The target was an SMI1/KNR4 family protein from Micrococcales, possibly a single domain of it. The site combined a hydrophobic helical face (L10, M14, L99, V103, F106 and I107) with loop residues E18 to I22 and the G110 to L112 tail. Polar side chains such as R13, D96, E97 and H100 bordered it.

Target sequence: MTQRPALPELYERMVEAELTEIHPWALLLGDKWEHRATHIEEVFPGWEIVPFARRTDNDDVACWDGHRVVLIDDYDLMRDNGVVRRHVMREYPSMDEWLHTAVQDFIEFGPL

Starting minibinder, 93 residues: SKEALLKLLDKLEEANVKRYKSSSGATPKGKKWLKTEYKILKFFAADEKYRSAFDGKFLKDLAGAKGDLKKLRKLMRKFHKKIKKARKKAKKQ

Computed backbone of the complex, before any changes:
Amino acid sequence: MTQRPALPELYERMVEAELTEIHPWALLLGDKWEHRATHIEEVFPGWEIVPFARRTDNDDVACWDGHRVVLIDDYDLMRDNGVVRRHVMREYPSMDEWLHTAVQDFIEFGPL
Amino acid sequence: SKEALLKLLDKLEEANVKRYKSSSGATPKGKKWLKTEYKILKFFAADEKYRSAFDGKFLKDLAGAKGDLKKLRKLMRKFHKKIKKARKKAKKQ
């Protein structure tokens, strides 16, 4: 479980800028990251993805796979013949694209 | 791209106006919205890909508006007019 892709530079800049909440999105930091990453490995063993942000209004989590952002739900599993499926609900070609979408979500759903 | 960012920031300001037009001050939710909006603007203004969309006067005014809801709201309305002009210019090209 130690083979994880490095997060893009954009992520570090968001953290440095304290842009860690763009409601309904929140970056996974510290213990929250560790808990979510542990659960993802438990449910999707060997999937080389790094969670970095979650929705605060549901279980959706955005993960970096080294090339793009994938949106998954590790608490609402889909199965193929009893085997847990690595289902990607949505993908973004870059973390920049995810960030633009996160701001659009904030415009629509911001602190309510 | 710069054009995509300007469109996004224009939408952000339109939502801002709707949320605060009827209240000269800010509600608790409005304060949280403006705090997040400030961080979003600061992030993009510091990003070398997007910095050129912001002039030096805006950057100075943004820094001076930290924690000041009235200044931030006034700054954003001025910036909104600039965004609209920039979007019209970009569409012609």
């Amino acid at each position: 479980m130690t083979q994880r892709p490095a997060l893009p530079e954009l992520y570090e800049r968001m953290v440095e800028a304290e842009l860690t909440e763009i409601h309904p999105w929140a970056l996974l930091l510290g213990d929250k990251w560790e808990h979510r990453a542990t659960h993802i490995e438990e449910v999707f063993p060997g999937w080389e993805i790094v969670p970095f942000a979650r929705r605060t209004d549901n279980d959706d989590v955005a993960c970096w796979d080294g090339h793009r952002v994938v949106l998954i739900d590790d608490y609402d599993l889909m199965r193929d013949n009893g085997v847990v499926r690595r289902h990607v609900m949505r993908e973004y070609p870059s973390m920049d694209e995810w960030l633009h979408t996160a701001v659009q979500d904030f415009i629509e759903f911001g602190p309510l | 791209s710069k054009e995509a960012l300007l469109k996004l920031l224009d939408k952000l300001e339109e939502a801002n106006v709707k949320r605060y037009k009827s209240s000269s001050g800010a509600t608790p939710k409005g304060k949280k919205w403006l705090k997040t909006e400030y961080k979003i603007l600061k992030f993009f203004a510091a990003d070398e890909k997007y910095r050129s969309a912001f002039d030096g006067k805006f950057l100075k005014d943004l820094a001076g508006a930290k924690g000041d809801l009235k200044k931030l709201r006034k700054l954003m309305r001025k910036f909104h007019k600039k965004i609209k002009k920039a979007r019209k210019k970009a569409k012609k090209q």

The binder initially used helices 1 and 2 and the loop following them. Every structure and outcome here was inferred by computation, and none was measured. All mutations were in the binder, each trial starting from the incumbent, the best design up to that point.

Trial 1 made L5Y+T36I. L5 in helix 1 had grazed target H100, and T36 in helix 2 had rested on target F106. The predicted effect on binding was unfavorable. Y5 found no steady partner, I36 stayed on F106, and binder K32 gained a salt bridge to target E21. These contacts did not explain the loss, and neither mutation could be blamed alone.

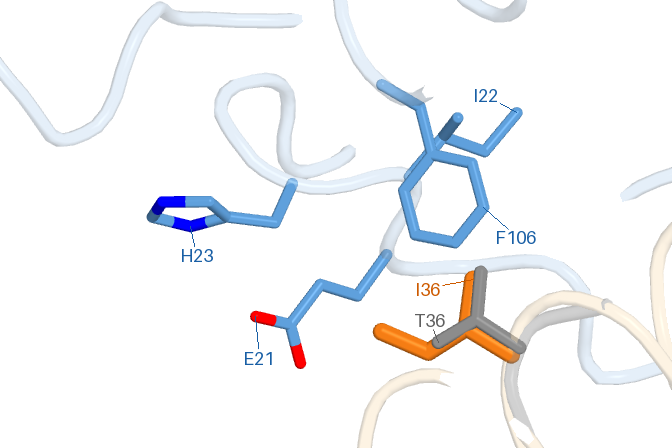
T36I near target E21, I22, H23 and F106, with the old side chain gray, the new one orange and target residues blue. In every panel, a dashed line is a polar contact in that particular model; some don't hold up in repeat predictions, and the text doesn't count them.

Trial 2 made I40N in helix 2, where isoleucine had packed against target V103 and F106. With asparagine, predicted binding weakened sharply. No reliable pose emerged, probably because an amide buried among hydrocarbon side chains gives up water without finding hydrogen-bond partners.

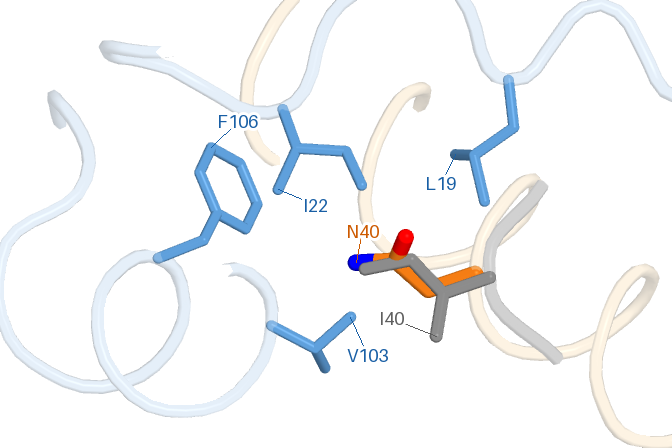
I40N with target L19, I22, V103 and F106.

Trial 3 introduced R19H in helix 1, replacing an arginine that lay against target L112. Predicted binding stayed put, and so did the incumbent. Histidine leaned on neighboring P111 instead, and small gains elsewhere, including a hydrogen bond from binder W33 to the target F106 backbone, brought no net benefit.

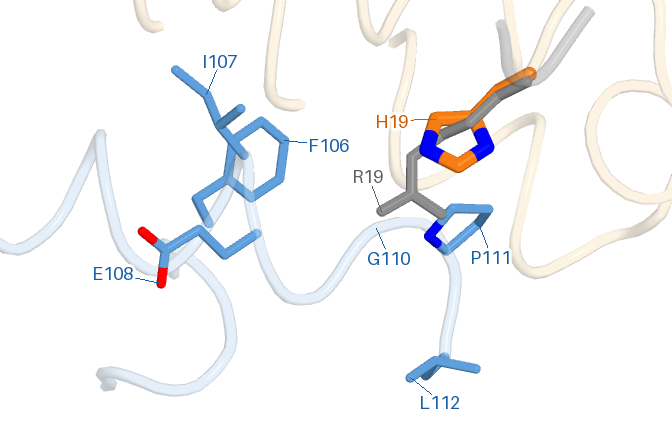
R19H beside target F106 to E108 and G110 to L112.

Trial 4 made F44K in helix 2, where the ring had touched target L99. The modeled complex suggested much looser binding than the incumbent's. The binder could not be placed with confidence, and the likely cost was trading a hydrophobic ring for a charge next to leucine.

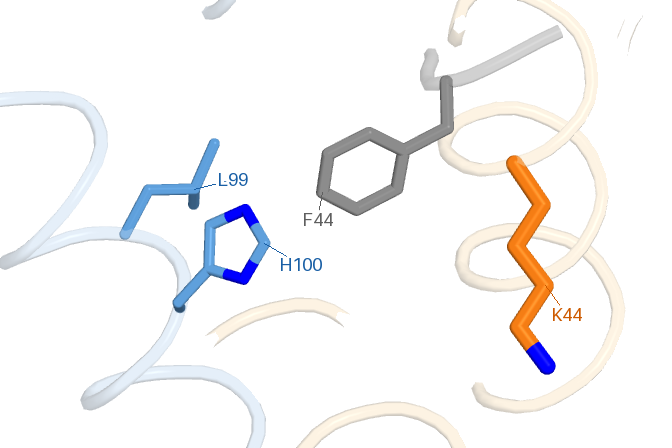
F44K laid onto the earlier design's pose, with target L99 and H100.

Trial 5 combined K11Y+T36F. K11 in helix 1 had only brushed target I107, while T36 sat on target F106. The prediction for binding was strongly unfavorable, with no dependable pose. Both larger hydrophobic replacements at 36 had now accompanied losses, hinting at limited room, though neither was tested alone.

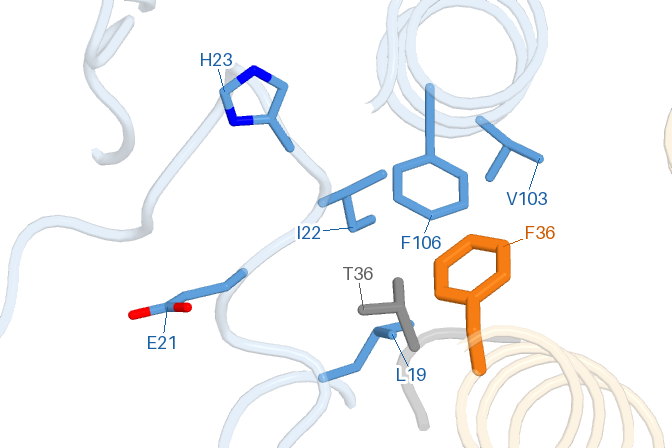
T36F among target L19, E21, I22, H23, V103 and F106.

Trial 6 made I40L, again at the contact with target V103 and F106. With leucine, predicted binding held steady and the incumbent remained. L40 kept those partners and also reached target L19 and I22, while binder D47 came near the like charge of target D96. Set against asparagine, this suggested that hydrophobicity mattered more here than branching.

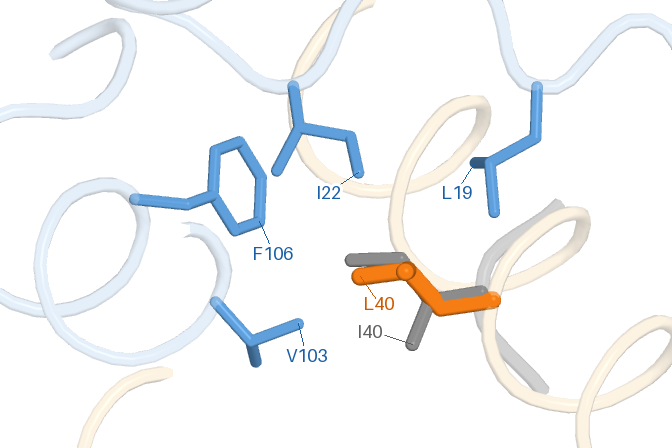
I40L with target L19, I22, V103 and F106.

Trial 7 made Y50M in the loop after helix 2, where tyrosine had hydrogen-bonded to target H100. Predicted binding hardly moved, leaving the incumbent in place. Methionine made no lasting contact, and the salt bridge from binder K49 to target D96 disappeared. In this pose, those polar links apparently contributed little.

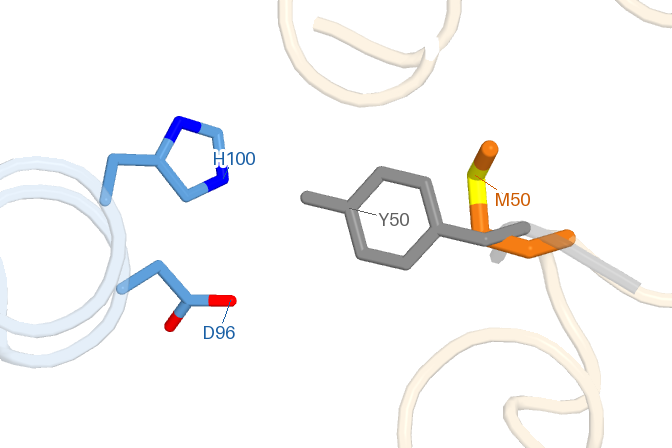
Y50M near target D96 and H100.

Trial 8 paired K32L+I40T in helix 2. K32 had lain on target P111, and I40 on target V103 and F106. The model pointed to looser binding. L32 stayed on P111, but T40 only skimmed target L19 and V103, and new contacts from binder W33, K39 and F43 did not compensate. A smaller, more polar residue at 40 was the plausible culprit, although K32L may have contributed.

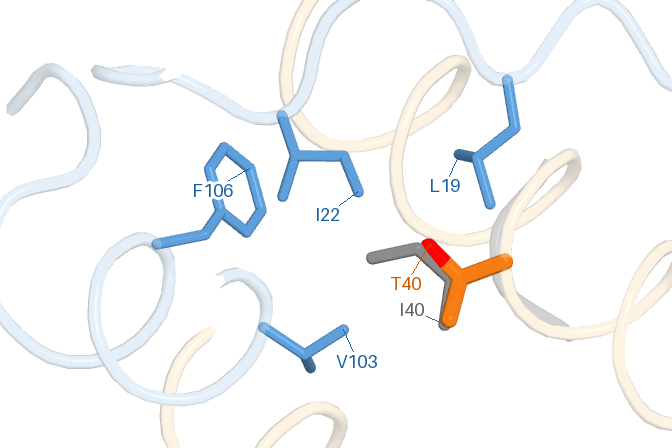
I40T with target L19, I22, V103 and F106.

Trial 9 made A15S in helix 1, where alanine had just reached target I107. The predicted effect on binding was neutral, so the incumbent stood. Serine made the same glancing contact, probably too peripheral for a hydroxyl to matter.

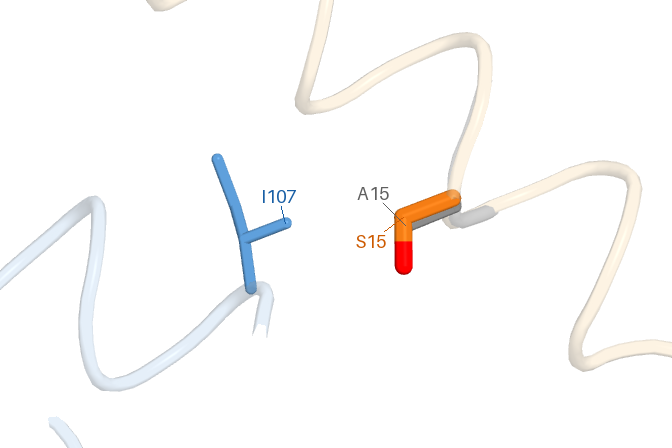
A15S beside target I107.

Trial 10 introduced K49Y, replacing the loop lysine that paired with target D96. With tyrosine, predicted binding was about the same, and the mutation was not kept. Y49 had no stable partner, but binder Y50 now hydrogen-bonded to D96, while binder W33 and I40 lost touch with target G110 and F106, respectively. The salt bridge again looked dispensable.

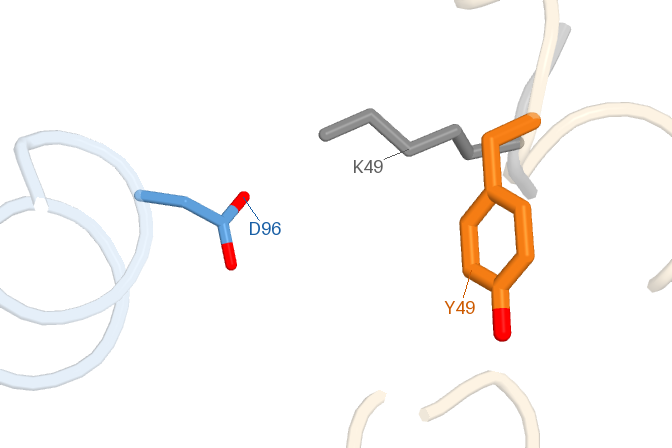
K49Y near target D96.

Trial 11 made L12M in helix 1, where leucine had packed on target F106 and I107. Predicted binding stayed level and the incumbent was retained. Methionine kept both partners, and binder L8 also reached I107. A flexible hydrophobic side chain of similar size seemed to do the same job.

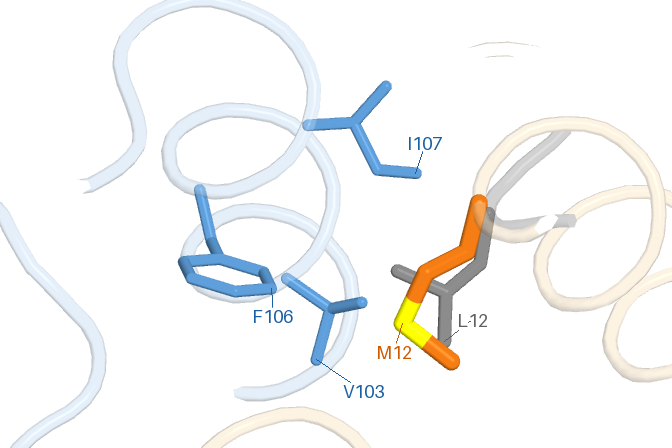
L12M with target V103, F106 and I107.

Trial 12 combined L12V+W33M. Both old residues had touched target F106 and I107, and W33 in helix 2 had also covered target G110. The modeled complex suggested much tighter binding, and this became the incumbent.

The pose had shifted. V12 no longer held the target, binder L8 left target H100, V103 and Q104, and M33 lay on target P111 and L112. In helix 2, K32 paired with target E21 and K39 packed on target E18, while helix 4 now lay against the target. Trimming bulk may have let the bundle settle differently, but this trial could not divide the credit.

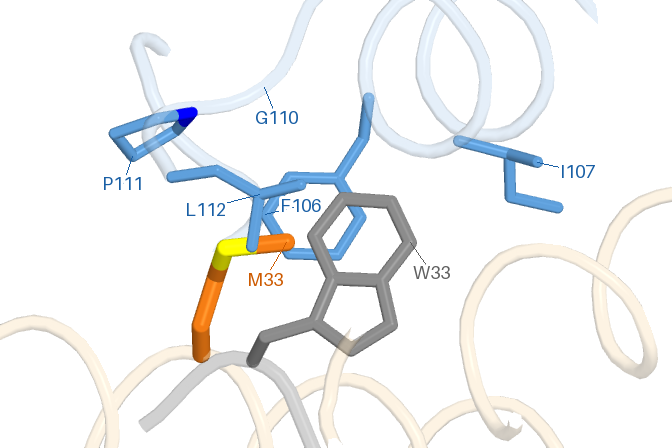
W33M with target F106, I107, G110, P111 and L112.

Trial 13 made R87W in helix 4, where arginine had formed salt bridges with target D96 and E97 and packed against E97 and H100. The predicted effect on binding was favorable, and the mutation was carried forward. Tryptophan lay across all three residues and hydrogen-bonded to E97. Binder F44 regained target L99, and binder H80 exchanged packing on target I107 for a hydrogen bond to the H100 backbone. Despite its acidity, this patch apparently suited a broad, rigid ring better than a flexible cation.

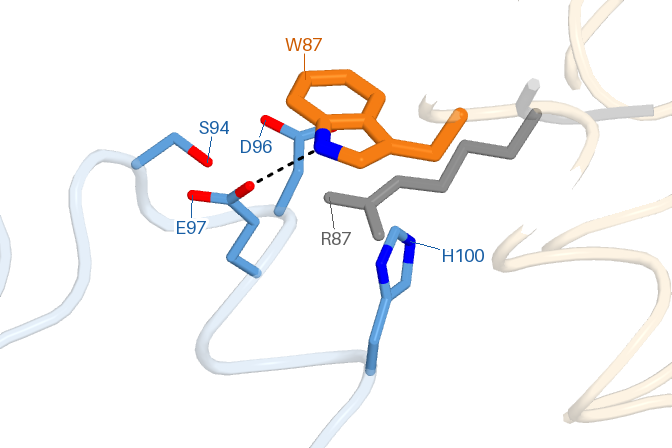
R87W with target S94, D96, E97 and H100.

Trial 14 made Y50A, removing a ring that now both packed on and hydrogen-bonded to target H100. With alanine, predicted binding weakened greatly. A50 lost the target, binder F44 left target L99, and binder K39 lost its hydrogen bond to the target E18 backbone. New contacts from binder H80 did not make up for this. Since methionine had been tolerated earlier, either side-chain bulk was what counted or the new pose depended more on tyrosine.

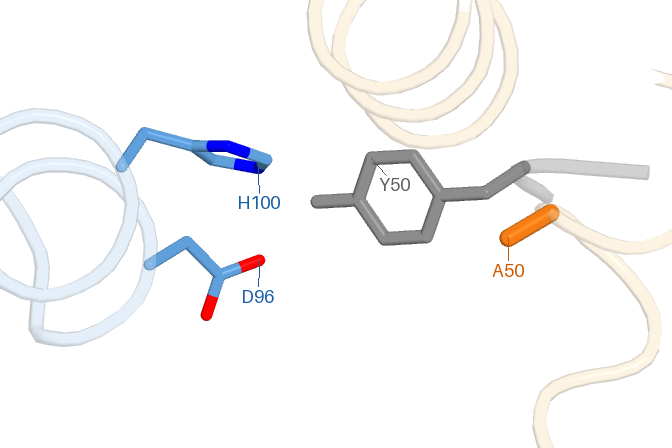
Y50A near target D96 and H100.

Trial 15 made M33W, restoring tryptophan where methionine had rested on target P111 and L112. Predicted binding went up, giving a new incumbent. The indole packed on target F106, G110 and P111 and hydrogen-bonded to the F106 backbone, which methionine's side chain cannot do. In helix 4, L69 and R73 gained packing on target P111 and E108, respectively, while R77 left target I107. This suggested that L12V had been the useful half of trial 12, although W87 had since changed the context.

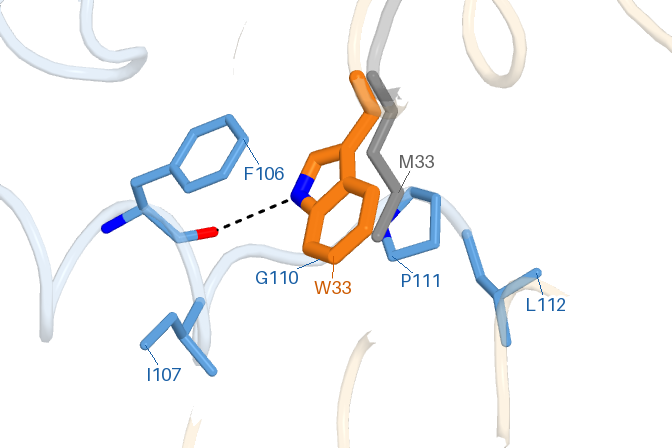
M33W with target F106, I107, G110, P111 and L112.

Trial 16 made S22K in helix 1, where serine had no regular contact with the target. The model indicated essentially unchanged binding, and the incumbent stayed. Lysine found no partner either, as would be expected away from the interface.

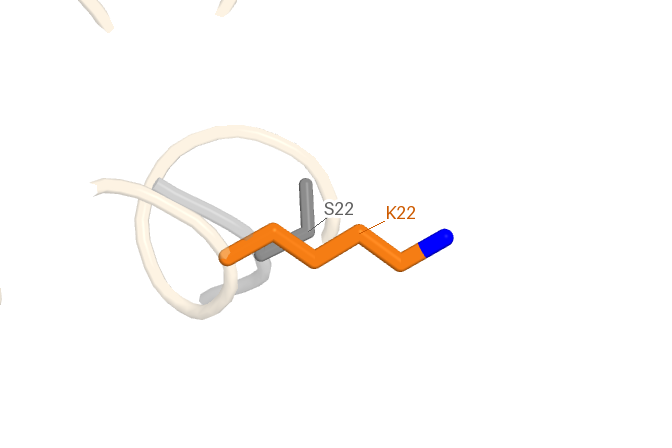
S22K, with no target residue close enough to be drawn.

Trial 17 combined F43E+R73I. F43 in helix 2 had nestled among target L10, R13, M14, A17, L19 and L99. R73 in helix 4 had formed a salt bridge with target E108 and hydrogen bonds to the I107 and E108 backbone. The call on predicted binding was strongly unfavorable, and no trustworthy pose remained. Burying a carboxylate in a mostly hydrophobic pocket or removing the arginine's polar network could each have been responsible.

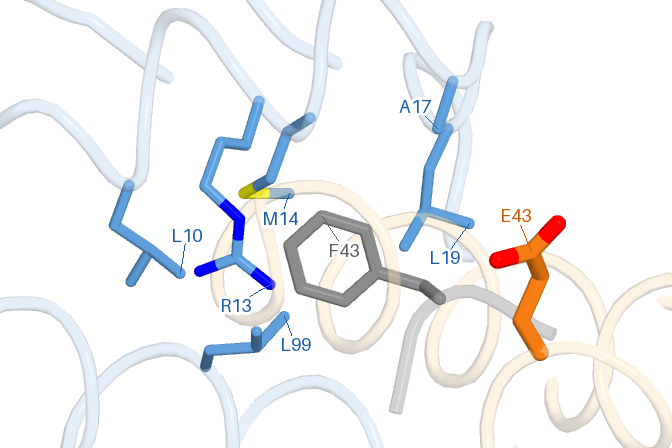
F43E laid onto the earlier design's pose, with target L10, R13, M14, A17, L19 and L99.

Trial 18 made L75I+W87R in helix 4. L75 had made no steady target contact, whereas W87 had covered target D96, E97 and H100. With this pair, predicted binding fell steeply. The pose moved, and neither new residue engaged the target. Binder L8 returned to its starting partners, target H100, V103 and Q104, and binder W33 lost its backbone hydrogen bond. W87 had probably helped hold helix 4 in place, but arginine had made contact there in trial 12, so L75I or the restored W33 may also have mattered.

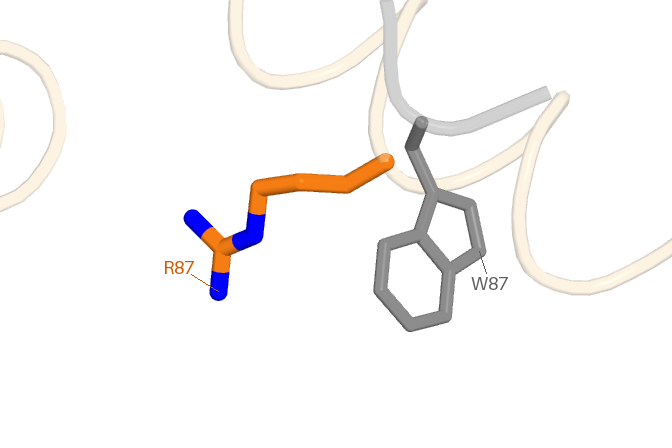
W87R, with the old binder laid onto the new pose and no target residue close enough to be drawn.

The best design overall came from trial 15 and differed from the start only by L12V+R87W. Its interface was confidently modeled, and its predicted binding was far better than the starting design's.

Final sequence: SKEALLKLLDKVEEANVKRYKSSSGATPKGKKWLKTEYKILKFFAADEKYRSAFDGKFLKDLAGAKGDLKKLRKLMRKFHKKIKKAWKKAKKQ

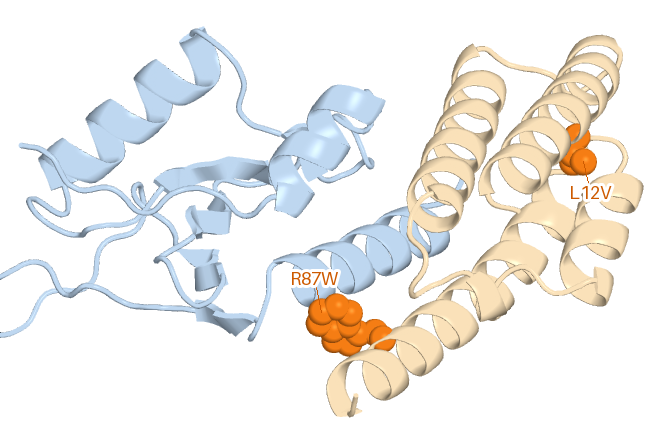
The final complex, with the target pale blue, the binder pale orange and the side chains changed by L12V+R87W as orange spheres.

Taken together, the predictions favored a binder that met this target with helices 2 and 4, helped by a small residue such as valine at binder position 12. Helix 2 supplied the hydrophobic center: tryptophan at 33 against target F106 and the tail, isoleucine or leucine at 40 over target V103 and F106, and phenylalanines at 43 and 44 around target L99. Target H100 was best served by keeping binder Y50 and adding tryptophan at 87, which also covered target D96 and E97.

Salt bridges lined the final interface, from binder K32 to target E21, D47 to R13, R73 and R77 to E108, and K91 to E97, though none was tested alone. The predictions argued against polar or charged residues at binder positions 40 and 44 and against alanine at 50. Less certainly, because those mutations came in pairs, they also disfavored a charge at 43, loss of the arginine at 73 and anything bulkier than threonine at 36.